Scientist: The target is a putative hydrolase or acyltransferase of the alpha/beta superfamily from Actinomycetes, and the binder is a 123-residue nanobody.

Target: MVVPFVWTFTIDVHATTILRRLEDPVSTTNTVANARMVGMDGTDGEHTVVFIHGLGDSPDAWNYQVSHLPSGFTGMAIGIPGLRAGEEPSGEFSLAAAAAGIVAELDHRGVDKLHLCGLSLGAMITLQIAIDYPERVRSLTLAAGQVKPPRVLMRIQTTVMRLVPARLLARSGVRKPQLLSVLRGVAEADFSTHLADVTAPTLVLCGSKDRANLPAARALAAGIPDADLNFIGGAGHQANTQKPELFTAALNGFLRSQNR

Starting design: QVQLVESGGGLVQAGGSLRLSCTASGRTSGLKRMAWFRQAPGKERDRVSAIVWSVGITWYHDSVKGRFTISRDNAKNTVYLQMNSLKPEDTAVYYCAAKTVSEEPNGWEYKYWGQGTQVTVSS

In silico complex, binder last:
């Protein structure tokens, strides 16, 4: 249980290609620029779905889902504030600050109400948005999410990452101080007393092989008043890329049920 | 199994009001969400309103916001739809639907349905 949580957040140094996409700010701009959406100002003619990736990934991780959204939905994959390529960190990473940053960007783009889909770290950020800005969220999809990361696991993960030479992380495109800041911010997370504050219809997704996160998926589905739980057969932590057809079928079925 | 029985449909003039009721019976301990759907002739069935059984969080289709109100009485296992300021385009068969806790694929779908009640709004 504890060891797979460490694996699911930060230890995959084999994902060099995926991590390099985090350094490409054009991916976020291209997704938004290509998704011109009449009605993004809060009208009901077209629905915006915003996708938030996990640590060590990029907006491009959502390409399959964005390109396969149902009629009436347009997708936007957004990079995590403070973790985008070329951004200077402005302080310690915070889930609340990342959530506020995404909402501010959506305000700037004229998007008032939206559907959210987050994976891993992105699930924690989108959950934070749904708690802090419930009036903005039409629906919430949480993949590989967490309620309260175990303190022992977070300490082990932080210690392991401190021992990894910075040059190995730089080769993967991840700056070590920034990574450690994220781990500290995540280690302080505890949504357990706020799950009832999520008023949006919610879909909780978890890969059936993502065993470290199965208890958290059940806890999310039990604590959020209007939540459904669905396991993605044969998928691990990154279910949207490992089983893209099954993940997308679950997501799109849920999204259609919200638009009807 | 959960069984749903609707009542309260009928004929009403435009601008009028109706109140629909739906009572759930059978294995109701696992009820999670109840909803009203409607289907006009030649059209797809659409969700009109929904309510989360445990806490009363509601949802409304944009076409009915401000005119329709969903409510529940958990002691009677009953959900209501108060329909005000009715328009001819509200004419449809209205269905009560329910879902229970499920971990199966497509667990978000409404599994239990009533037989429907006709609502007709004349000009």
């Amino acid at each position: 249980m504890v060891v797979p949580f460490v694996w699911t957040f930060t230890i995959d140094v084999h994902a060099t290609t995926i991590l390099r996409r985090l350094e490409d700010p054009v991916s976020t701009t291209n997704t938004v620029a290509n998704a011109r959406m009449v009605g993004m100002d809060g009208t009901d003619g077209e629905h915006t779905v915003v996708f938030i990736h996990g640590l060590g990934d990029s907006p491009d991780a959502w390409n399959y889902q964005v390109s396969h959204l149902p009629s009436g939905f347009t997708g936007m994959a957004i990079g995590i504030p403070g973790l985008r390529a070329g951004e200077e960190p402005s302080g310690e990473f915070s889930l609340a600050a990342a959530a506020a940053g995404i909402v501010a960007e959506l305000d700037h783009r004229g998007v008032d109400k939206l559907h959210l889909c987050g994976l891993s770290l992105g699930a924690m950020i989108t959950l934070q948005i749904a708690i802090d800005y419930p009036e903005r969220v039409r629906s919430l999809t949480l993949a590989a999410g967490q309620v309260k990361p175990p303190r022992v696991l977070m300490r082990i993960q932080t210690t392991v990452m401190r021992l990894v030479p910075a040059r190995l992380l730089a080769r993967s495109g991840v700056r070590k101080p920034q990574l450690l800041s994220v781990l500290r911010g995540v280690a302080e997370a505890d949504f357990s007393t706020h799950l009832a504050d999520v008023t949006a219809p919610t879909l909780v997704l978890c890969g059936s092989k993502d065993r470290a996160n199965l208890p958290a998926a059940r806890a999310l589905a039990a604590g959020i008043p209007d939540a459904d739980l669905n396991f993605i057969g044969g998928a691990g932590h990154q279910a949207n890329t490992q089983k893209p057809e099954l993940f997308t079928a679950a997501l799109n079925g849920f999204l259609r049920s919200q638009n009807r | 199994q959960v069984q749903l029985v609707e009542s309260g449909g009928g004929l009403v003039q435009a601008g009028g009001s109706l109140r629909l009721s739906c009572t759930a019976s059978g294995r109701t301990s696992g009820l999670k969400r109840m909803a009203w759907f409607r289907q006009a002739p030649g059209k797809e069935r659409d969700r009109v309103s929904a309510i989360v059984w445990s806490v009363g969080i509601t949802w409304y289709h944009d076409s009915v916001k401000g005119r329709f109100t969903i409510s529940r009485d958990n002691a009677k296992n009953t959900v209501y739809l108060q329909m005000n300021s009715l328009k001819p385009e509200d004419t449809a068969v209205y269905y009560c639907a329910a879902k229970t806790v499920s971990e199966e694929p497509n667990g978000w779908e409404y599994k239990y349905w009533g037989q429907g009640t006709q609502v007709t709004v004349s000009s």

How does the nanobody sit?

Colleague: Every structure and outcome here is computed, with no laboratory measurement behind it. Numbering runs sequentially along each chain, without an antibody scheme.

The site centres on the target's loop and strand from Pro225 to Phe231. In CDR1, Lys32 hydrogen-bonds to the backbone of target Ala227, and Arg33 forms salt bridges with target Asp226 and Asp228. In CDR2, Val52, Val55 and Ile57 together cover target Asp226, Pro225 and Thr199. In CDR3, Lys99 pairs with target Asp228, Glu103 pairs with target Arg218, and Trp108 rests on a hydrophobic patch. Framework Arg45 and Arg47 hydrogen-bond to the target's C-terminal end.

Scientist: Taking that as the current lead, is Val52His a gain, a loss or no change?

Colleague: A large predicted loss. Val52 lies against target Asp226, and the variant cannot be placed reliably, so its contacts are unknown. A bigger, more polar ring may fit poorly where the compact valine sits.

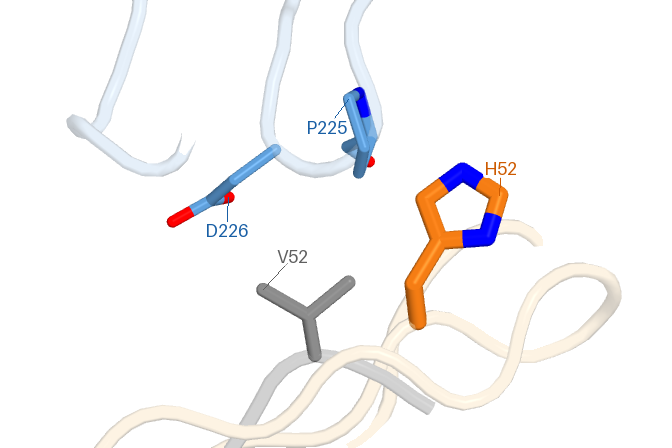
Val52His beside target Pro225 and Asp226, with the old side chain gray, the new one orange and target residues blue. These views use one predicted model apiece and draw its polar contacts as dashes; the text follows the consensus of the predictions, so the two can differ.

Scientist: Does Val52Leu with Asn106Arg bring stronger binding than the current lead's?

Colleague: No, predicted binding weakens. Leucine lengthens the side chain facing target Asp226, while arginine adds bulk and charge where CDR3 grazes target Asn230. No dependable pose emerges, and either mutation could be responsible.

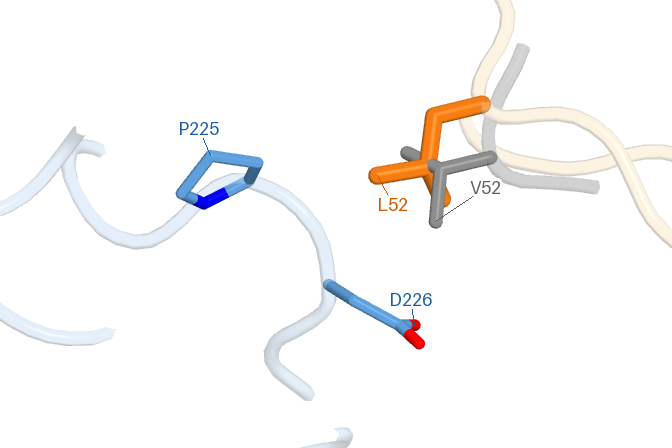
Val52Leu with target Pro225 and Asp226.

Scientist: What is the expected outcome of Asn106Asp?

Colleague: Probably diminished binding. Aspartate keeps the size of asparagine but adds a negative charge. The original contact with target Asn230 is faint and the new arrangement uncertain, so the contacts don't explain this loss.

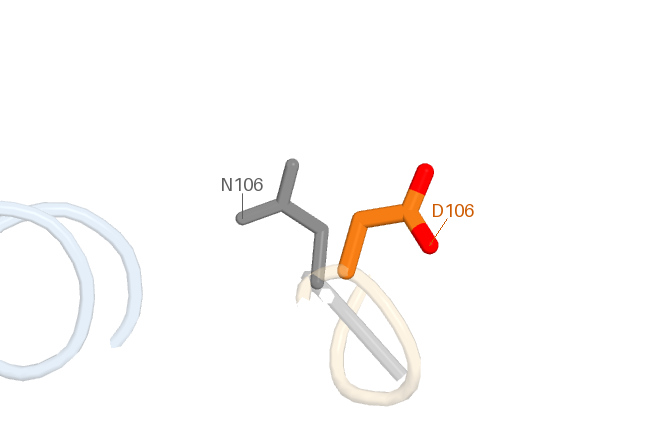
Asn106Asp, with no target residue near enough to draw.

Scientist: Does the variant with Glu104Leu and Trp108Leu hold the target more tightly?

Colleague: Seemingly not; its modelled grip loosens greatly, leaving no clear pose. In CDR3, Glu104 only skims target Leu229 and Asn230, whereas Trp108 covers target Leu203, Gly253 and Phe254. Leucine is hydrophobic but lacks the broad indole face. That is a plausible cause, though this variant cannot separate the mutations.

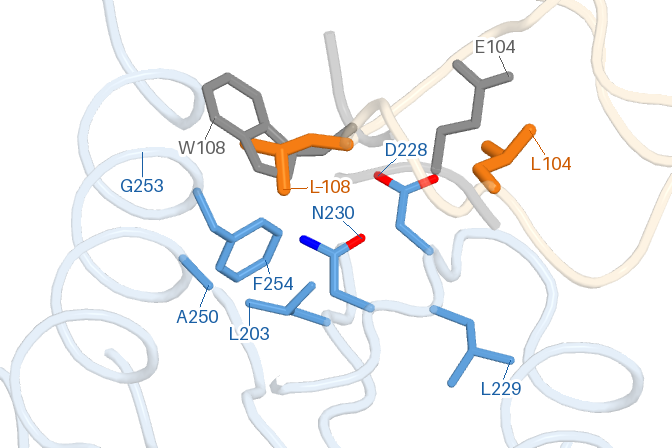
Trp108Leu and Glu104Leu, with target residues including Leu203, Leu229, Asn230, Gly253 and Phe254.

Scientist: Is Lys32Val likely to hurt the interaction?

Colleague: Yes, it is predicted to hurt. Lys32 in CDR1 leans on target Ala227 and hydrogen-bonds to its backbone. The variant's placement is unresolved, but a short, branched side chain with no donor group may be unable to preserve that contact.

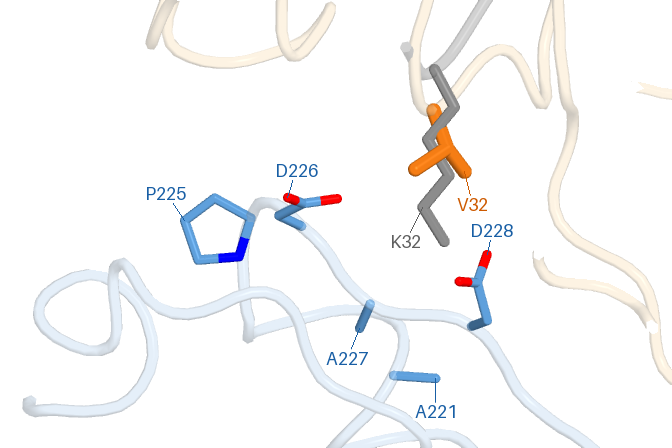
Lys32Val with target Ala221 and Pro225 through Asp228.

Scientist: Gain, loss or no change from Trp108His?

Colleague: A large computed loss, this time attributable to position 108 alone. There is no trustworthy pose, but histidine offers a smaller, more polar ring to target Leu203, Gly253 and Phe254. Together with the leucine variant, this suggests the patch needs a broad nonpolar surface, which can lie close to the helix where glycine leaves room.

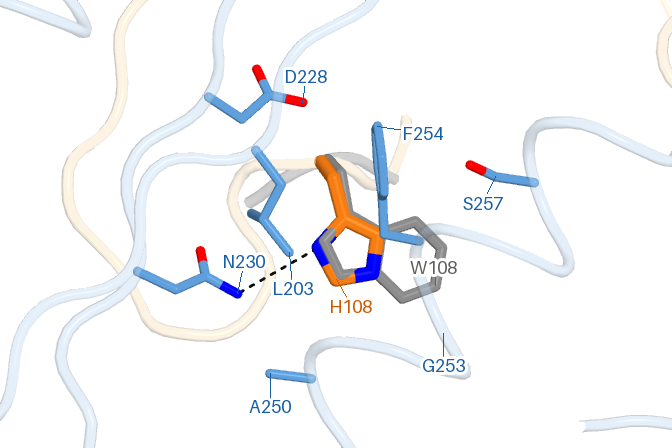
Trp108His, with target residues including Leu203, Gly253 and Phe254.

Scientist: Does Lys99Tyr make binding stronger than in the current lead?

Colleague: No, binding is predicted to weaken sharply. Lys99 in CDR3 forms a salt bridge with target Asp228. Where tyrosine would settle is unclear, but it is neutral and bulky, so lost charge pairing, crowding or both could be the cause.

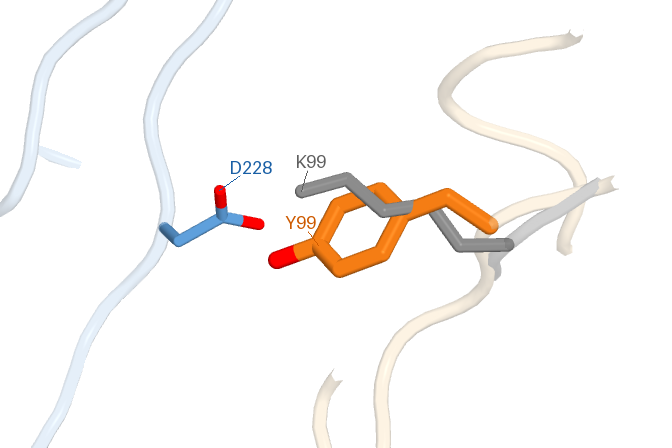
The Lys99Tyr variant laid onto the earlier design's pose, with target Asp228.

Scientist: What should we expect from Arg33Tyr with Asn106Ile?

Colleague: Much diminished binding is expected. Tyrosine removes the CDR1 charge that pairs with target Asp226 and Asp228, and isoleucine puts a branched, nonpolar group near target Asn230. The missing charge is a reasonable suspect, but with paired mutations and no settled pose, the blame cannot be assigned.

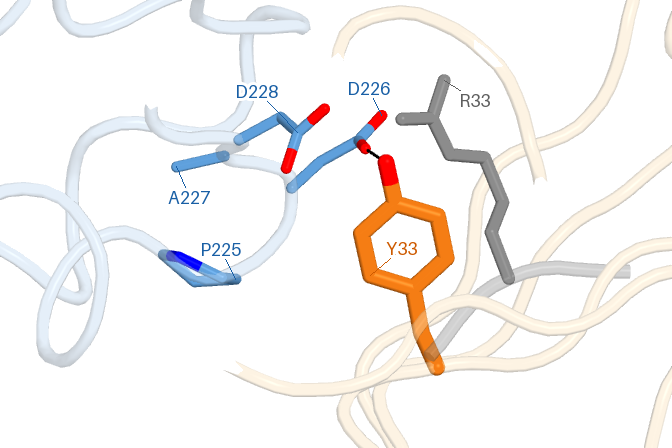
Arg33Tyr with target Pro225 through Asp228.

Scientist: Does the Asn106Leu variant hold on more tightly?

Colleague: Seemingly not; its predicted grip loosens and its placement is doubtful. Again, the marginal contact with target Asn230 explains little. Since both charged and nonpolar replacements of similar size lose ground, Asn106 may help shape CDR3 itself.

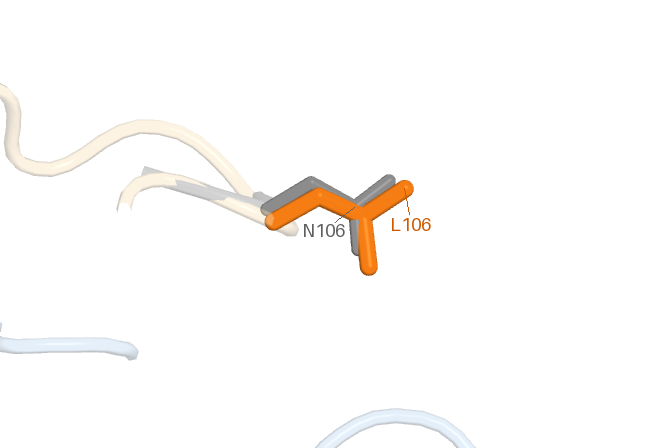
Asn106Leu, with no target residue within drawing distance.

Scientist: Would Val52Ala with Trp59Phe hurt the interaction?

Colleague: Yes, badly, according to the prediction. Both mutations shrink CDR2 side chains: Val52 rests on target Asp226, and Trp59 just reaches target Gln258 and Arg260. Either could leave a gap or unsettle the loop, and no reliable complex is available to decide between them.

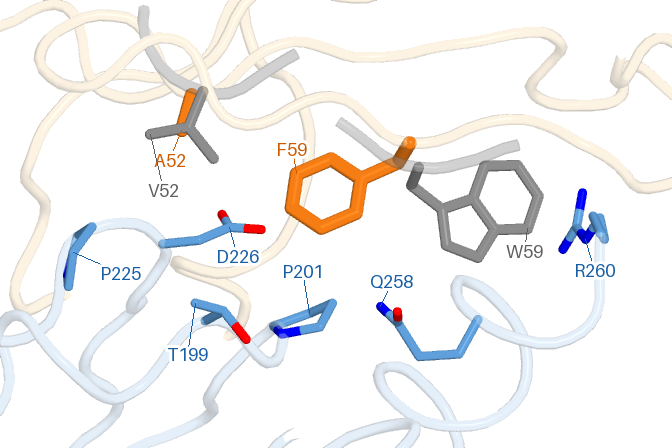
Val52Ala and Trp59Phe, with target residues including Asp226, Gln258 and Arg260.

Scientist: Is Ser102Gly with Glu103Gln a gain, a loss or no change?

Colleague: A predicted loss, with the new contacts undetermined. In CDR3, Glu103 pairs with target Arg218 and lies along target Leu229 and Phe231, while Ser102 brushes that same leucine. Glutamine keeps the shape but cannot form the salt bridge, and glycine makes the loop more flexible. Either might account for it.

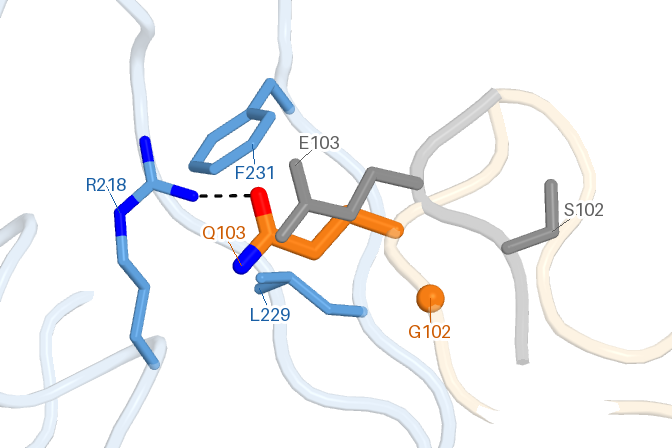
Glu103Gln and Ser102Gly with target Arg218, Leu229 and Phe231.

Scientist: Does Val52Tyr with Pro105Ser bring stronger binding?

Colleague: No, modelled binding weakens greatly, and the binder finds no convincing position. Tyrosine puts a large ring where valine meets target Asp226, while serine removes a CDR3 backbone constraint near target Asn230. Every replacement of Val52 so far accompanies a loss, suggesting a snug fit, although only histidine appears on its own.

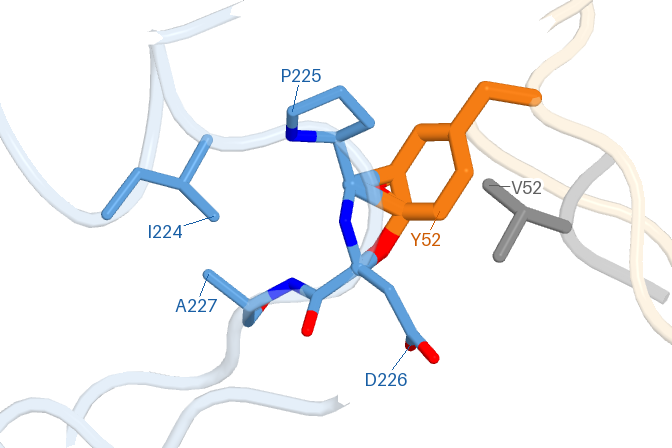
Val52Tyr with target Ile224 through Ala227.

Scientist: What is the expected outcome of Arg33Lys?

Colleague: Greatly improved binding is predicted, and this variant becomes the current lead. Arg33 bridges to target Asp226 and Asp228; Lys33 keeps the packing and salt bridge with Asp226 only. The backbone hydrogen bond from framework Arg45 to target Arg260 also disappears. Those contacts don't explain the gain, but perhaps the slimmer lysine supplies the positive charge while fitting more easily.

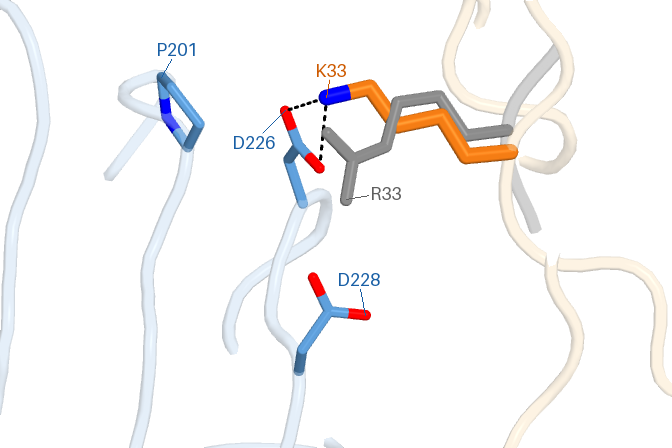
Arg33Lys with target Pro201, Asp226 and Asp228.

Scientist: With Lys33 in place, does adding Pro105Gly and Gly107Ser tighten the hold?

Colleague: Seemingly yes; predicted binding improves, and both mutations join the current lead. Before, Pro105 hardly meets target Asn230, and Gly107 only skirts target Asp228 and Leu229. Now the Gly105 backbone hydrogen-bonds to target Asn230. Ser107 bonds to the backbone of target Leu229 and engages Asn230 through both its backbone and side chain. Glycine may let CDR3 settle against the strand while serine supplies a hydroxyl, but neither can be credited separately.

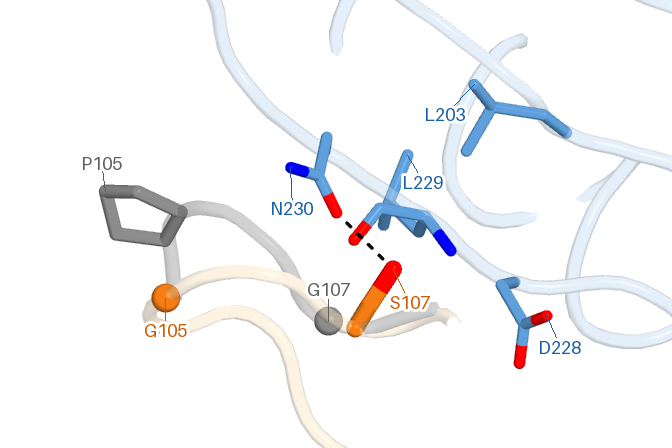
Gly107Ser and Pro105Gly with target Leu203, Asp228, Leu229 and Asn230.

Scientist: Is Lys33Arg with Ile57Lys likely to hurt?

Colleague: Yes, the predicted loss is large, so the current lead stays. Arginine at 33 keeps the packing and salt bridge with target Asp226, and lysine at 57 in CDR2 still touches target Thr199. Elsewhere, binder Ser107 gains packing against target Asp228, but binder Lys32 loses its hydrogen bond to target Ala227 and the salt bridge it makes with Asp228 in the current lead. Arginine may disturb its neighbour, which fits the earlier preference for lysine, though the new charge at 57 could also contribute.

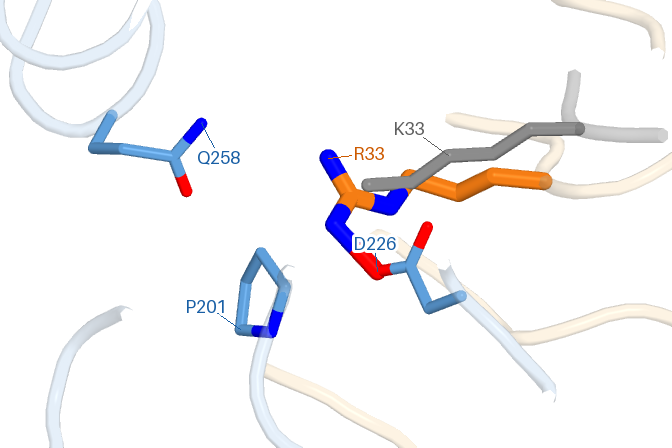
Lys33Arg with target Pro201, Asp226 and Gln258.

Scientist: Which design comes out best overall?

Colleague: The one carrying Arg33Lys, Pro105Gly and Gly107Ser. Its predicted binding is far better than the starting design's, and its interface is modelled with confidence.

Final design: QVQLVESGGGLVQAGGSLRLSCTASGRTSGLKKMAWFRQAPGKERDRVSAIVWSVGITWYHDSVKGRFTISRDNAKNTVYLQMNSLKPEDTAVYYCAAKTVSEEGNSWEYKYWGQGTQVTVSS

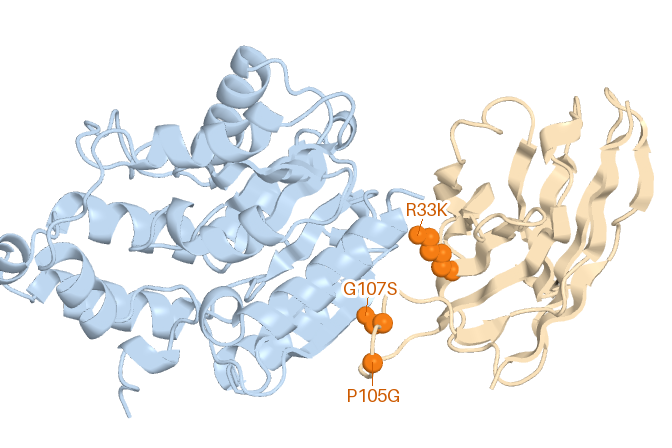
The whole final complex, with the target pale blue, the binder pale orange and side chains that differ from the start as orange spheres.

Scientist: So what does this target want from a binder?

Colleague: The predictions favor positive charge facing target Asp226 and Asp228, supplied by binder lysines at 32, 33 and 99, with lysine much preferred to arginine at 33. They favor a broad tryptophan at 108 over target Gly253 and Phe254, and a compact valine at 52, with Val55 and Ile57 providing nonpolar contact nearby. On the evidence of paired mutations, they also favor keeping Glu103 opposite target Arg218, and using Gly105 with Ser107 to hydrogen-bond along the target strand at Leu229 and Asn230.

They argue against neutral replacements for those lysines, smaller side chains at 108 and resizing position 52. They also favor leaving binder Asn106 alone: a residue that scarcely meets the target can still be costly to change.